# Designing a minibinder against YneQ

This site on YneQ, a protein from Bacillales, poses a mixed chemical problem. Lysines and arginines lie among aromatic and aliphatic side chains, with acidic groups and exposed loop backbone close by. A binder must cover the nonpolar surface while offering partners to the polar groups that it takes away from water.

Target sequence: MAFGIKRSDLNAWKSAVQQGKVAFLTHYWLDDRFPNANTVTKAACQDMKQLIAWGEKHGLKKEWIHVREGFPHFDLIGESQKRILQKERSLGNIQEYGLYIDV

Starting binder, a helical design of 65 residues: MTIKEMLEDVLELKEEGDDEIDEEIVFGEFKNFIRYFGIEENFSSKKGASYDAMYLALKKKLKEL

The predicted pose of the binder on its target:
């Protein structure tokens, strides 16, 4: 089991987000709502319009965006995490950082 | 990286992180380390109070590694 994310992965993710790409960071997260999950994937883009449009493709509502300075993002956990990562990986240009999870 | 080095890295991110997003990432990583080390404390469900308590517990644990 891998522990933690590397600072280099975090910094690469931040850079991709700041370039206006939708970029994915997976890190450990324990959430009582999802007892069978131990990770979350943050899908972020500094451009709010792009993030909203990306989310709509995956059935995500703009009201679910967590607004963090410079890093607005969706938190993907459980079945939505697996479904969306599988789809994005199949598109061939995924900007994925942090922990790798099989979907 | 060793478990000690990984713990050092996340504690440093908590101490030195400049971005609001860093706190969310660190909080999740802290909970994972707390479970891994079997630290038996009842942490508050309130994020802020739980965050500081986990930080102190993990700093103490680091000295044992």
């Amino acid at each position: 089991m891998a522990f933690g994310i590397k600072r280099s992965d975090l910094n690469a993710w931040k850079s991709a987000v700041q370039q206006g790409k939708v970029a994915f960071l997976t890190h450990y997260w324990l959430d009582d709502r999802f007892p069978n999950a131990n990770t979350v994937t943050k899908a972020a883009c500094q451009d709010m319009k792009q993030l909203i449009a990306w989310g709509e493709k995956h059935g995500l509502k703009k009201e679910w965006i967590h607004v963090r300075e410079g890093f607005p993002h969706f938190d993907l956990i459980g079945e939505s995490q697996k479904r969306i990562l599988q789809k994005e990986r199949s598109l061939g240009n995924i900007q994925e950082y942090g922990l790798y999870i099989d979907v | 990286m060793t478990i000690k080095e990984m713990l050092e890295d996340v504690l440093e991110l908590k101490e030195e992180g400049d971005d609001e997003i860093d706190e969310e990432i660190v909080f999740g990583e802290f909970k994972n380390f707390i479970r891994y080390f079997g630290i038996e404390e009842n942490f508050s469900s309130k994020k802020g109070a739980s965050y500081d308590a986990m930080y102190l517990a993990l700093k103490k644990k680091l000295k044992e590694l």

All structures and binding changes here are computed from modelled interfaces, and none is measured. In the starting model, binder helix 1 lies against the target's N-terminal region, while helix 2 crosses its strands and neighbouring loops. Each variant is built on and compared with the baseline, the best design so far, which is initially the starting binder.

## E24Y and G28Y

The E24Y, G28Y variant shows greatly reduced predicted binding. In the baseline, binder Glu24 on helix 2 forms salt bridges with target Lys42 and Arg68, and binder Gly28 grazes target Tyr28 and Trp29. The variant cannot be placed reliably, so its contacts are unknown. Lost charge pairing, crowding where glycine had no side chain, or both could be responsible.

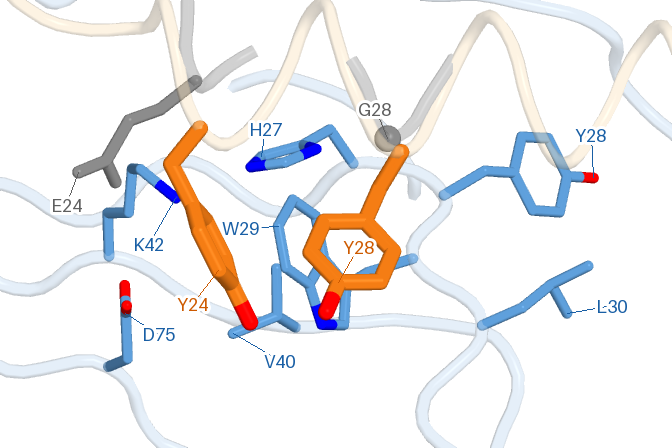
E24Y and G28Y laid onto the baseline pose near target Tyr28, Trp29, Lys42 and Asp75, with old side chains gray, new ones orange and target residues blue. These views use one predicted model apiece and draw its polar contacts as dashes; some don't hold up in repeat predictions, and the text doesn't count them.

## E12F

The E12F variant is expected to keep roughly the baseline's affinity. Binder Glu12 on helix 1 only brushes target Arg7, whereas phenylalanine rests against it. Elsewhere, binder Lys31 loses its hydrogen bond to the backbone of target Leu30. Aromatic rings can pair well with arginine, but there is no net benefit here, and the edit is not kept.

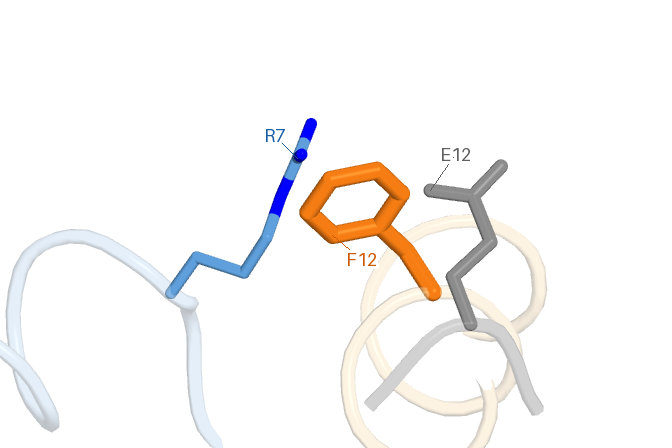
E12F beside target Arg7.

## D9E and N32A

With D9E and N32A, the binder is predicted to be about as tight as the baseline. On helix 1, binder Asp9 lies against target Arg7, while the longer glutamate only skims target Ile5, Lys6 and Arg7. On helix 2, alanine preserves the contact of binder Asn32 with target Tyr28, suggesting that the amide is dispensable. Neither edit is carried forward.

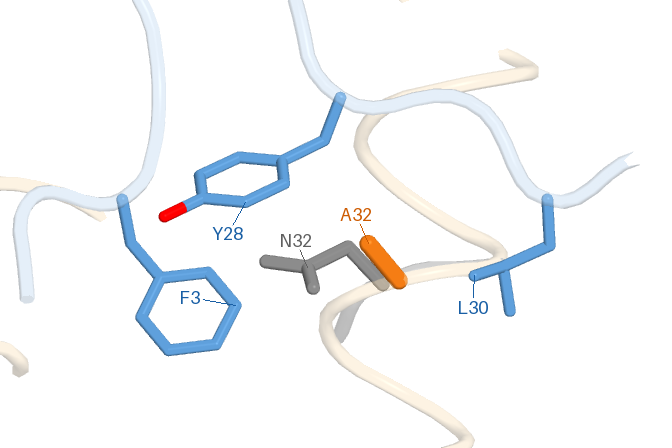
N32A with target Phe3, Tyr28 and Leu30.

## L13F and E24V

The computed verdict on L13F with E24V is that the pair destabilizes binding. Binder Leu13 on helix 1 touches target Arg7 and Leu10, and phenylalanine also reaches Ile5 and Lys6. Binder Val24 still touches target Arg68, but the salt bridges to Lys42 and Arg68 and the hydrogen bond to target His73 are gone. Losing the carboxylate is the likelier cause, although the edits are not separated.

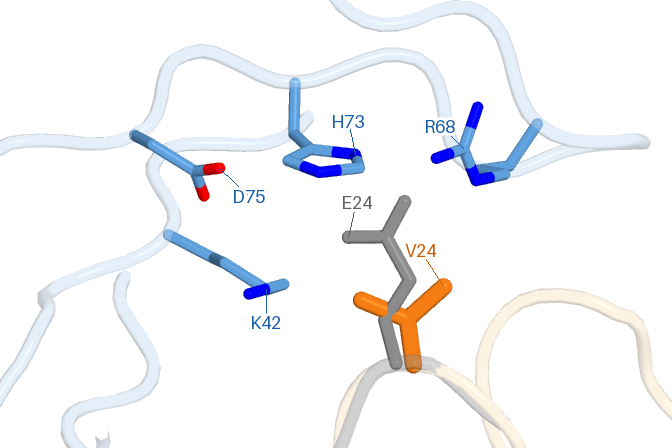
E24V among target Lys42, Arg68, His73 and Asp75.

## D22T

Against the baseline, D22T comes out about equivalent in predicted binding. Binder Asp22, early in helix 2, forms a salt bridge with target Lys14. Threonine hydrogen-bonds to that lysine and adds contact with target Leu10. The nonpolar contact may offset the lost charge pairing, and the baseline stands.

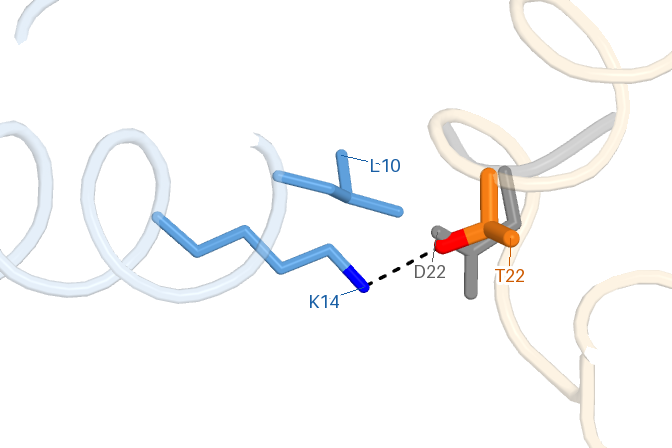
D22T beside target Leu10 and Lys14.

## E64S

For E64S, predicted affinity is essentially flat. Binder position 64 lies on helix 3, where neither glutamate nor serine makes lasting contact with the target. That is consistent with a neutral result, and the edit is left behind.

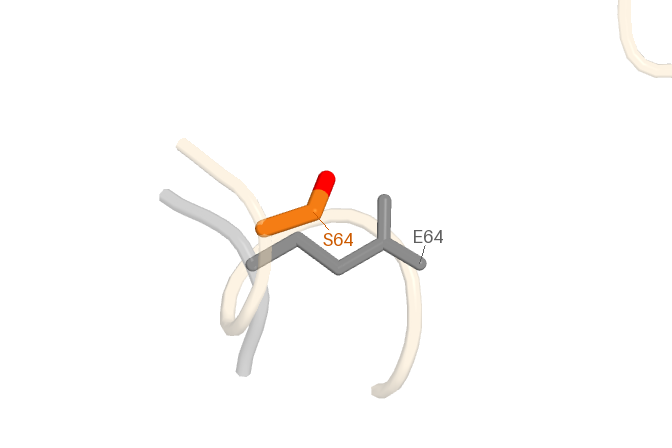
E64S, with no target residue close enough to be drawn.

## M6L and Y36M

The M6L, Y36M variant shows practically unchanged modelled binding. Binder Met6 on helix 1 and Tyr36 on helix 2 both lean on target Phe3. Leucine maintains that contact, but Met36 does not, and binder Phe33 also loses touch with the ring. The cluster around target Phe3 seems to tolerate some thinning. Neither edit is kept.

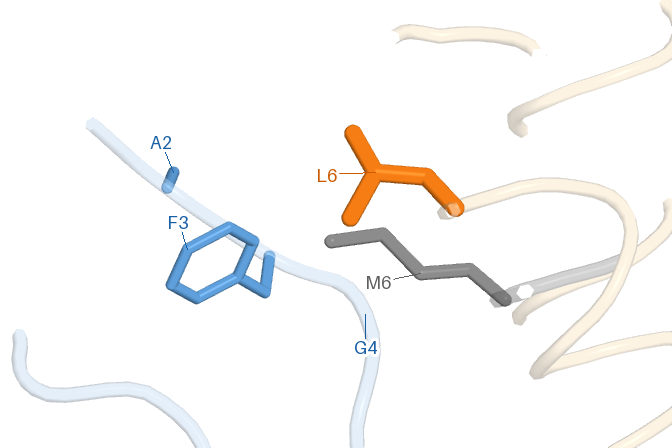
M6L near target Ala2, Phe3 and Gly4.

## L13Q and I25W

The L13Q, I25W variant is expected to lose a great deal of affinity, and it has no dependable bound model. In the baseline, binder Ile25 on helix 2 nestles among target Ile5, Leu25, His27 and Lys42, where tryptophan is probably too large. Glutamine at binder position 13 also puts a polar group where leucine met target Leu10, so either edit could contribute.

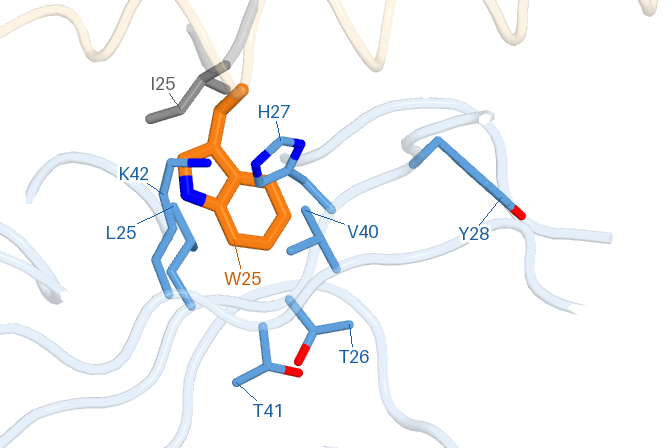
I25W laid onto the baseline pose near target Leu25, His27, Tyr28 and Lys42.

## D22P and G28I

With D22P and G28I, the binder is predicted to be far looser than the baseline. Its placement is uncertain, so explanations rest on the old contacts. Proline cannot form the salt bridge of binder Asp22 with target Lys14, and it may perturb the start of helix 2. Isoleucine at binder position 28 adds branched bulk close to target Tyr28 and Trp29, where room may be scarce.

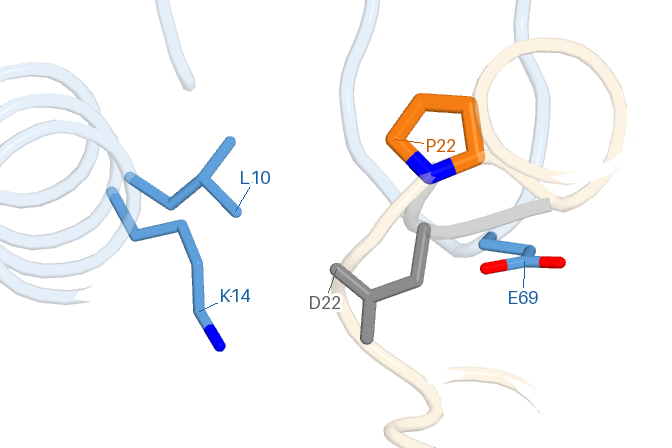
D22P with target Leu10, Lys14 and Glu69.

## Y36M

On its own, Y36M is computed to be about neutral for binding. Binder position 36 again gives up its contact with target Phe3. Elsewhere, binder Glu20 and Lys31 lose hydrogen bonds to the target backbone, while binder Asp22 gains a salt bridge with target Arg7. The tyrosine contact appears nonessential, but the edit offers no advantage and is not adopted.

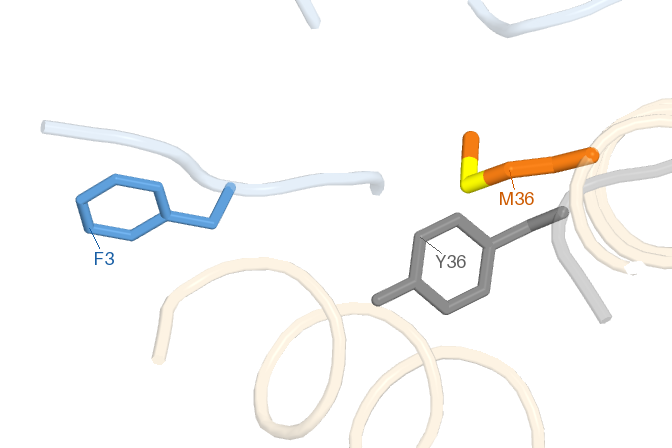
Y36M and target Phe3.

## I21F and E29T

Against the baseline, I21F with E29T comes out far worse in predicted binding. Both positions are on helix 2. Binder Ile21 fits among target Trp13, Lys42, Arg68 and Phe71, while binder Glu29 touches target Gly4 and hydrogen-bonds to the backbone of target Tyr28. No trustworthy complex emerges for the variant. Phenylalanine may overfill the isoleucine's space, or threonine may be too short to reach the backbone.

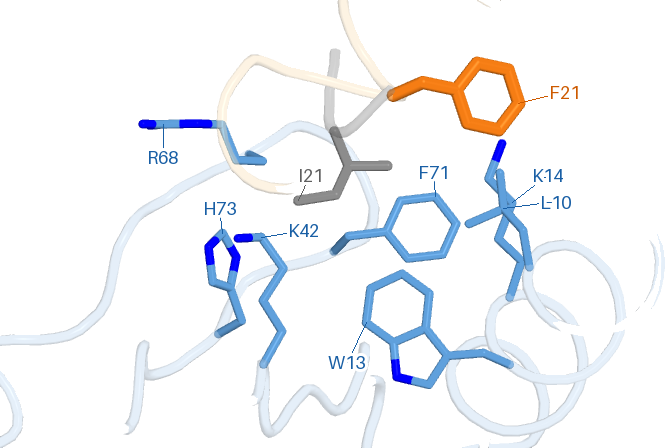
I21F laid onto the baseline pose among target Trp13, Lys42, Arg68 and Phe71.

## E12D

The E12D variant is expected to retain about the same affinity. Like glutamate, aspartate at binder position 12 makes only glancing contact with target Arg7. The charge is conserved, and side-chain length seems to matter little at this edge of the interface. The baseline is unchanged.

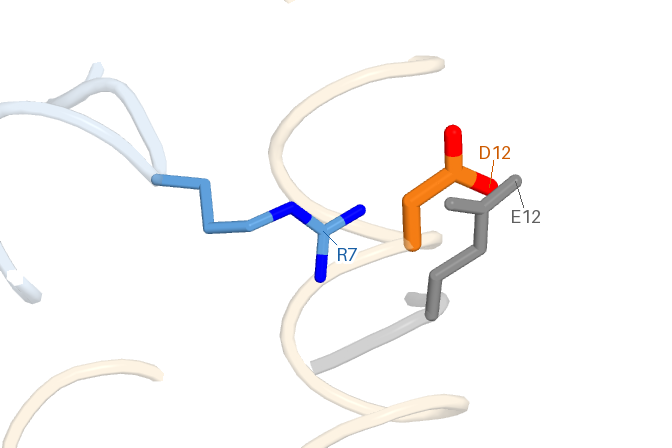
E12D beside target Arg7.

## I3V and M6I

With I3V and M6I, the binder is modelled as roughly as tight as the baseline. Both helix 1 positions remain against target Phe3, and binder Ile6 also reaches target Gly4. This loop seems to accept aliphatic partners of several shapes. Neither edit is retained.

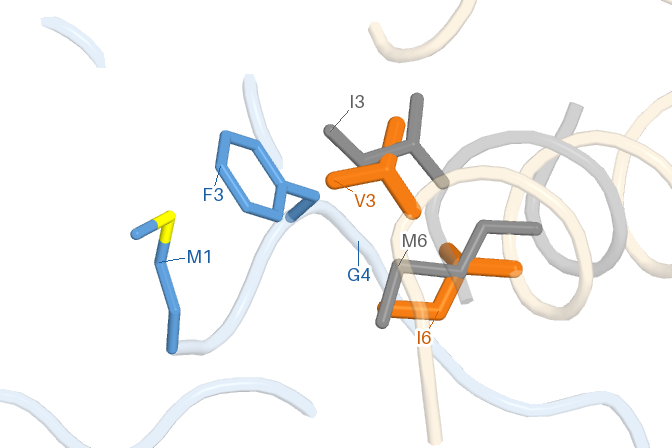
M6I and I3V near target Met1, Phe3 and Gly4.

## I25Y

The computed verdict on I25Y is that it strongly destabilizes binding. Here the loss belongs to a single edit. Binder Ile25 sits against target Ile5, Leu25, His27 and Lys42, and with tyrosine the model finds no convincing arrangement. A long, rigid ring with a polar tip probably cannot fit this compact space, which also strengthens the suspicion against tryptophan there.

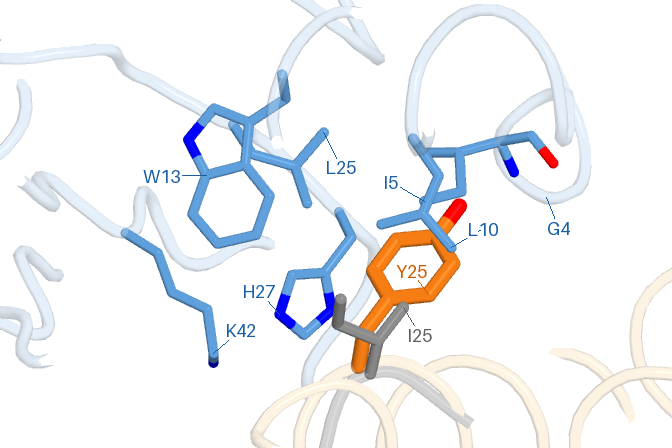
I25Y laid onto the baseline pose among target Ile5, Leu25, His27 and Lys42.

## E12R and Y36S

Compared with the baseline, E12R with Y36S is far worse in predicted binding, and its bound geometry is unresolved. Arginine at binder position 12 may be repelled by target Arg7, and serine at binder position 36 removes the ring that met target Phe3. Losing the acid in E12F and losing the ring contact in Y36M are each tolerated. The trouble may therefore be the added positive charge, the small polar serine in a helix, or their combination.

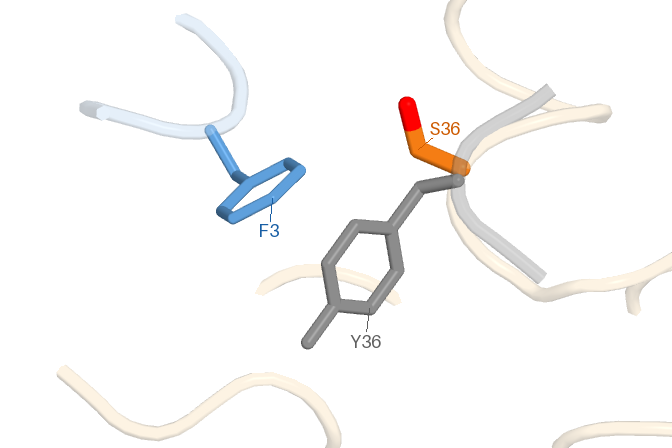
Y36S laid onto the baseline pose near target Phe3.

## E24H and Y36I

For E24H with Y36I, predicted affinity goes down. Binder His24 touches target Glu69 and no longer pairs with target Lys42 or Arg68. Nearby, binder Glu20 loses target Arg68 and binder Ile21 loses target Lys42. Binder Ile36 makes no lasting target contact, but neither does the tolerated methionine, so the loss of Glu24 is the more plausible cause.

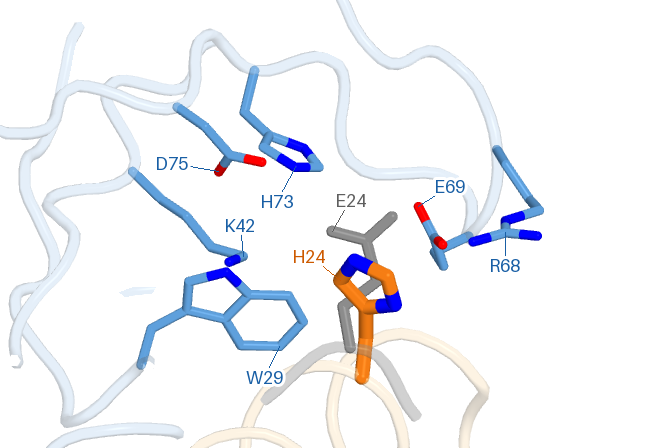
E24H among target Lys42, Arg68, Glu69 and His73.

## D22E and F27W

The D22E, F27W variant shows improved predicted binding and becomes the baseline. Longer by one methylene, binder Glu22 keeps the salt bridge to target Lys14, adds another to Arg7 and lies against Leu10. Further along helix 2, binder Trp27 meets target Trp29 as phenylalanine did, but offers a broader ring. Extra reach and extra aromatic surface could both help, and neither edit can be credited alone.

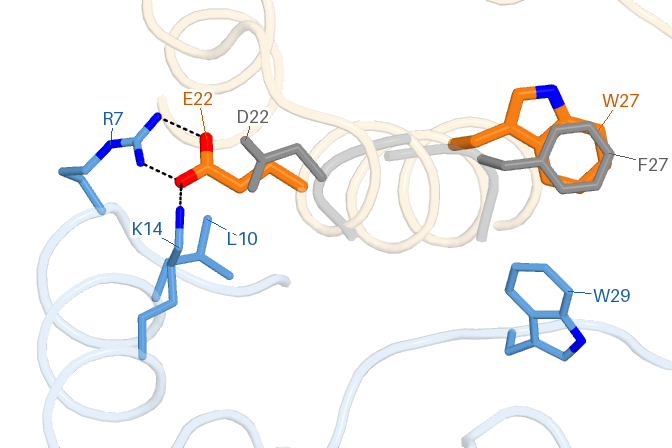
D22E and F27W with target Arg7, Leu10, Lys14 and Trp29.

## M6S

The M6S variant is expected to gain affinity over this new baseline, and the edit is carried forward. Binder Ser6 still touches target Phe3 and adds a hydrogen bond to the backbone of target Gly4, which binder Val10 now contacts too. A small hydroxyl-bearing residue may let helix 1 settle closer to the loop. The leucine and isoleucine tried earlier, in other backgrounds, offer no such side-chain hydrogen bond.

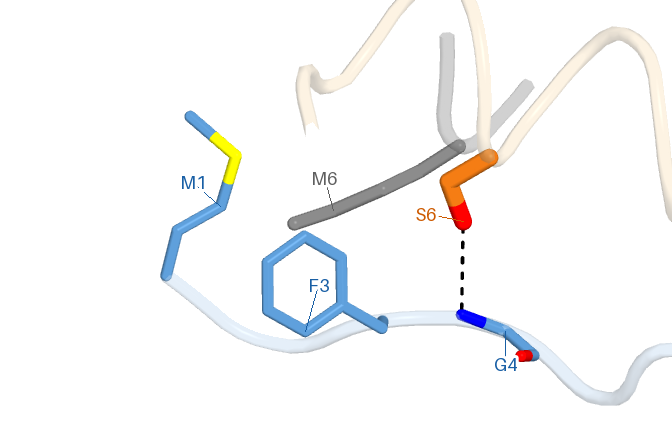
M6S near target Met1, Phe3 and Gly4.

## L13I and S45N

With L13I and S45N, the binder is predicted to be tighter than the baseline, and both edits are kept. By now binder Leu13 touches target Ile5, Lys6, Arg7 and Leu10. Isoleucine retains these contacts, and its backbone forms a hydrogen bond with target Arg7. Binder Glu20 also regains a hydrogen bond to the backbone of target Glu69, although their negative charges draw close. Binder position 45, in a loop, has no persistent target contact before or after. The contacts point toward L13I, but an indirect effect of S45N cannot be excluded.

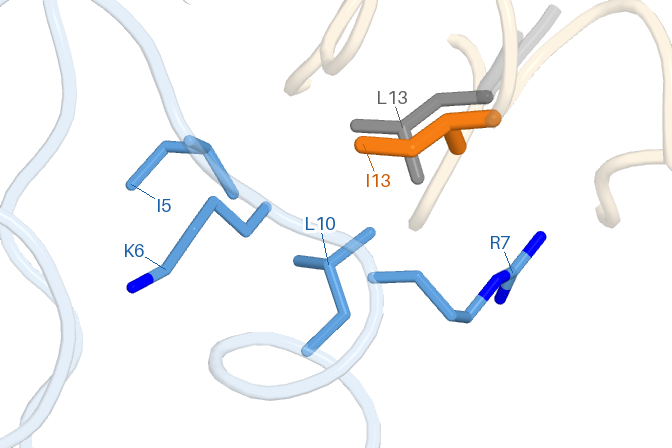
L13I among target Ile5, Lys6, Arg7 and Leu10.

## The resulting design

The best design overall carries M6S, L13I, D22E, F27W and S45N. Its predicted binding is far better than that of the start, and its interface is modelled with confidence. In this model, the hydrogen bond from binder Ser6 goes to the backbone of target Phe3, and binder Glu16 forms a salt bridge with target Arg7.

Final sequence: MTIKESLEDVLEIKEEGDDEIEEEIVWGEFKNFIRYFGIEENFSNKKGASYDAMYLALKKKLKEL

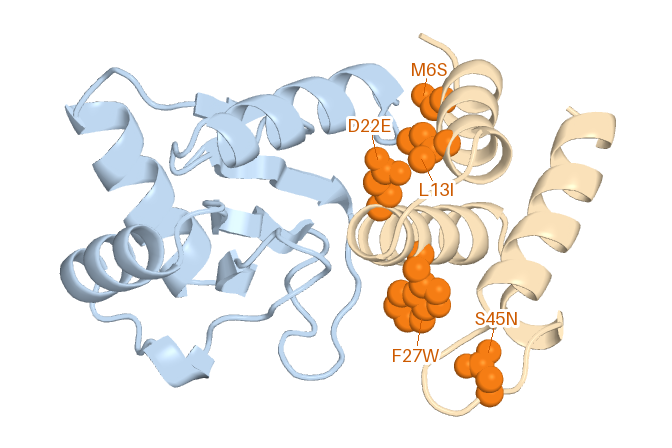
The whole final complex, with the target pale blue, the binder pale orange and side chains that differ from the start as orange spheres.

## What YneQ wants from a binder

The predictions favor an interface carried by binder helix 2, with compact hydrophobic residues flanked by acids. Binder Ile21 and Ile25 fill the spaces around target Trp13, Leu25 and Phe71. Binder Glu24 pairs with target Lys42 and Arg68, and binder Glu22 spans target Arg7 and Lys14, an arrangement favored together with binder Trp27 against target Trp29. On helix 1, the models favor a serine at position 6 that can bond to the target's backbone, and a branched aliphatic residue at 13.

The clearest thing to avoid is a large aromatic residue at binder position 25. Paired edits also argue, less directly, against removing the acid at 24, enlarging Ile21 or Gly28, placing proline at 22, shortening Glu29, or combining arginine at 12 with serine at 36. Binder positions 3, 9, 32 and 64 tolerate the edits tried, with little change in predicted binding.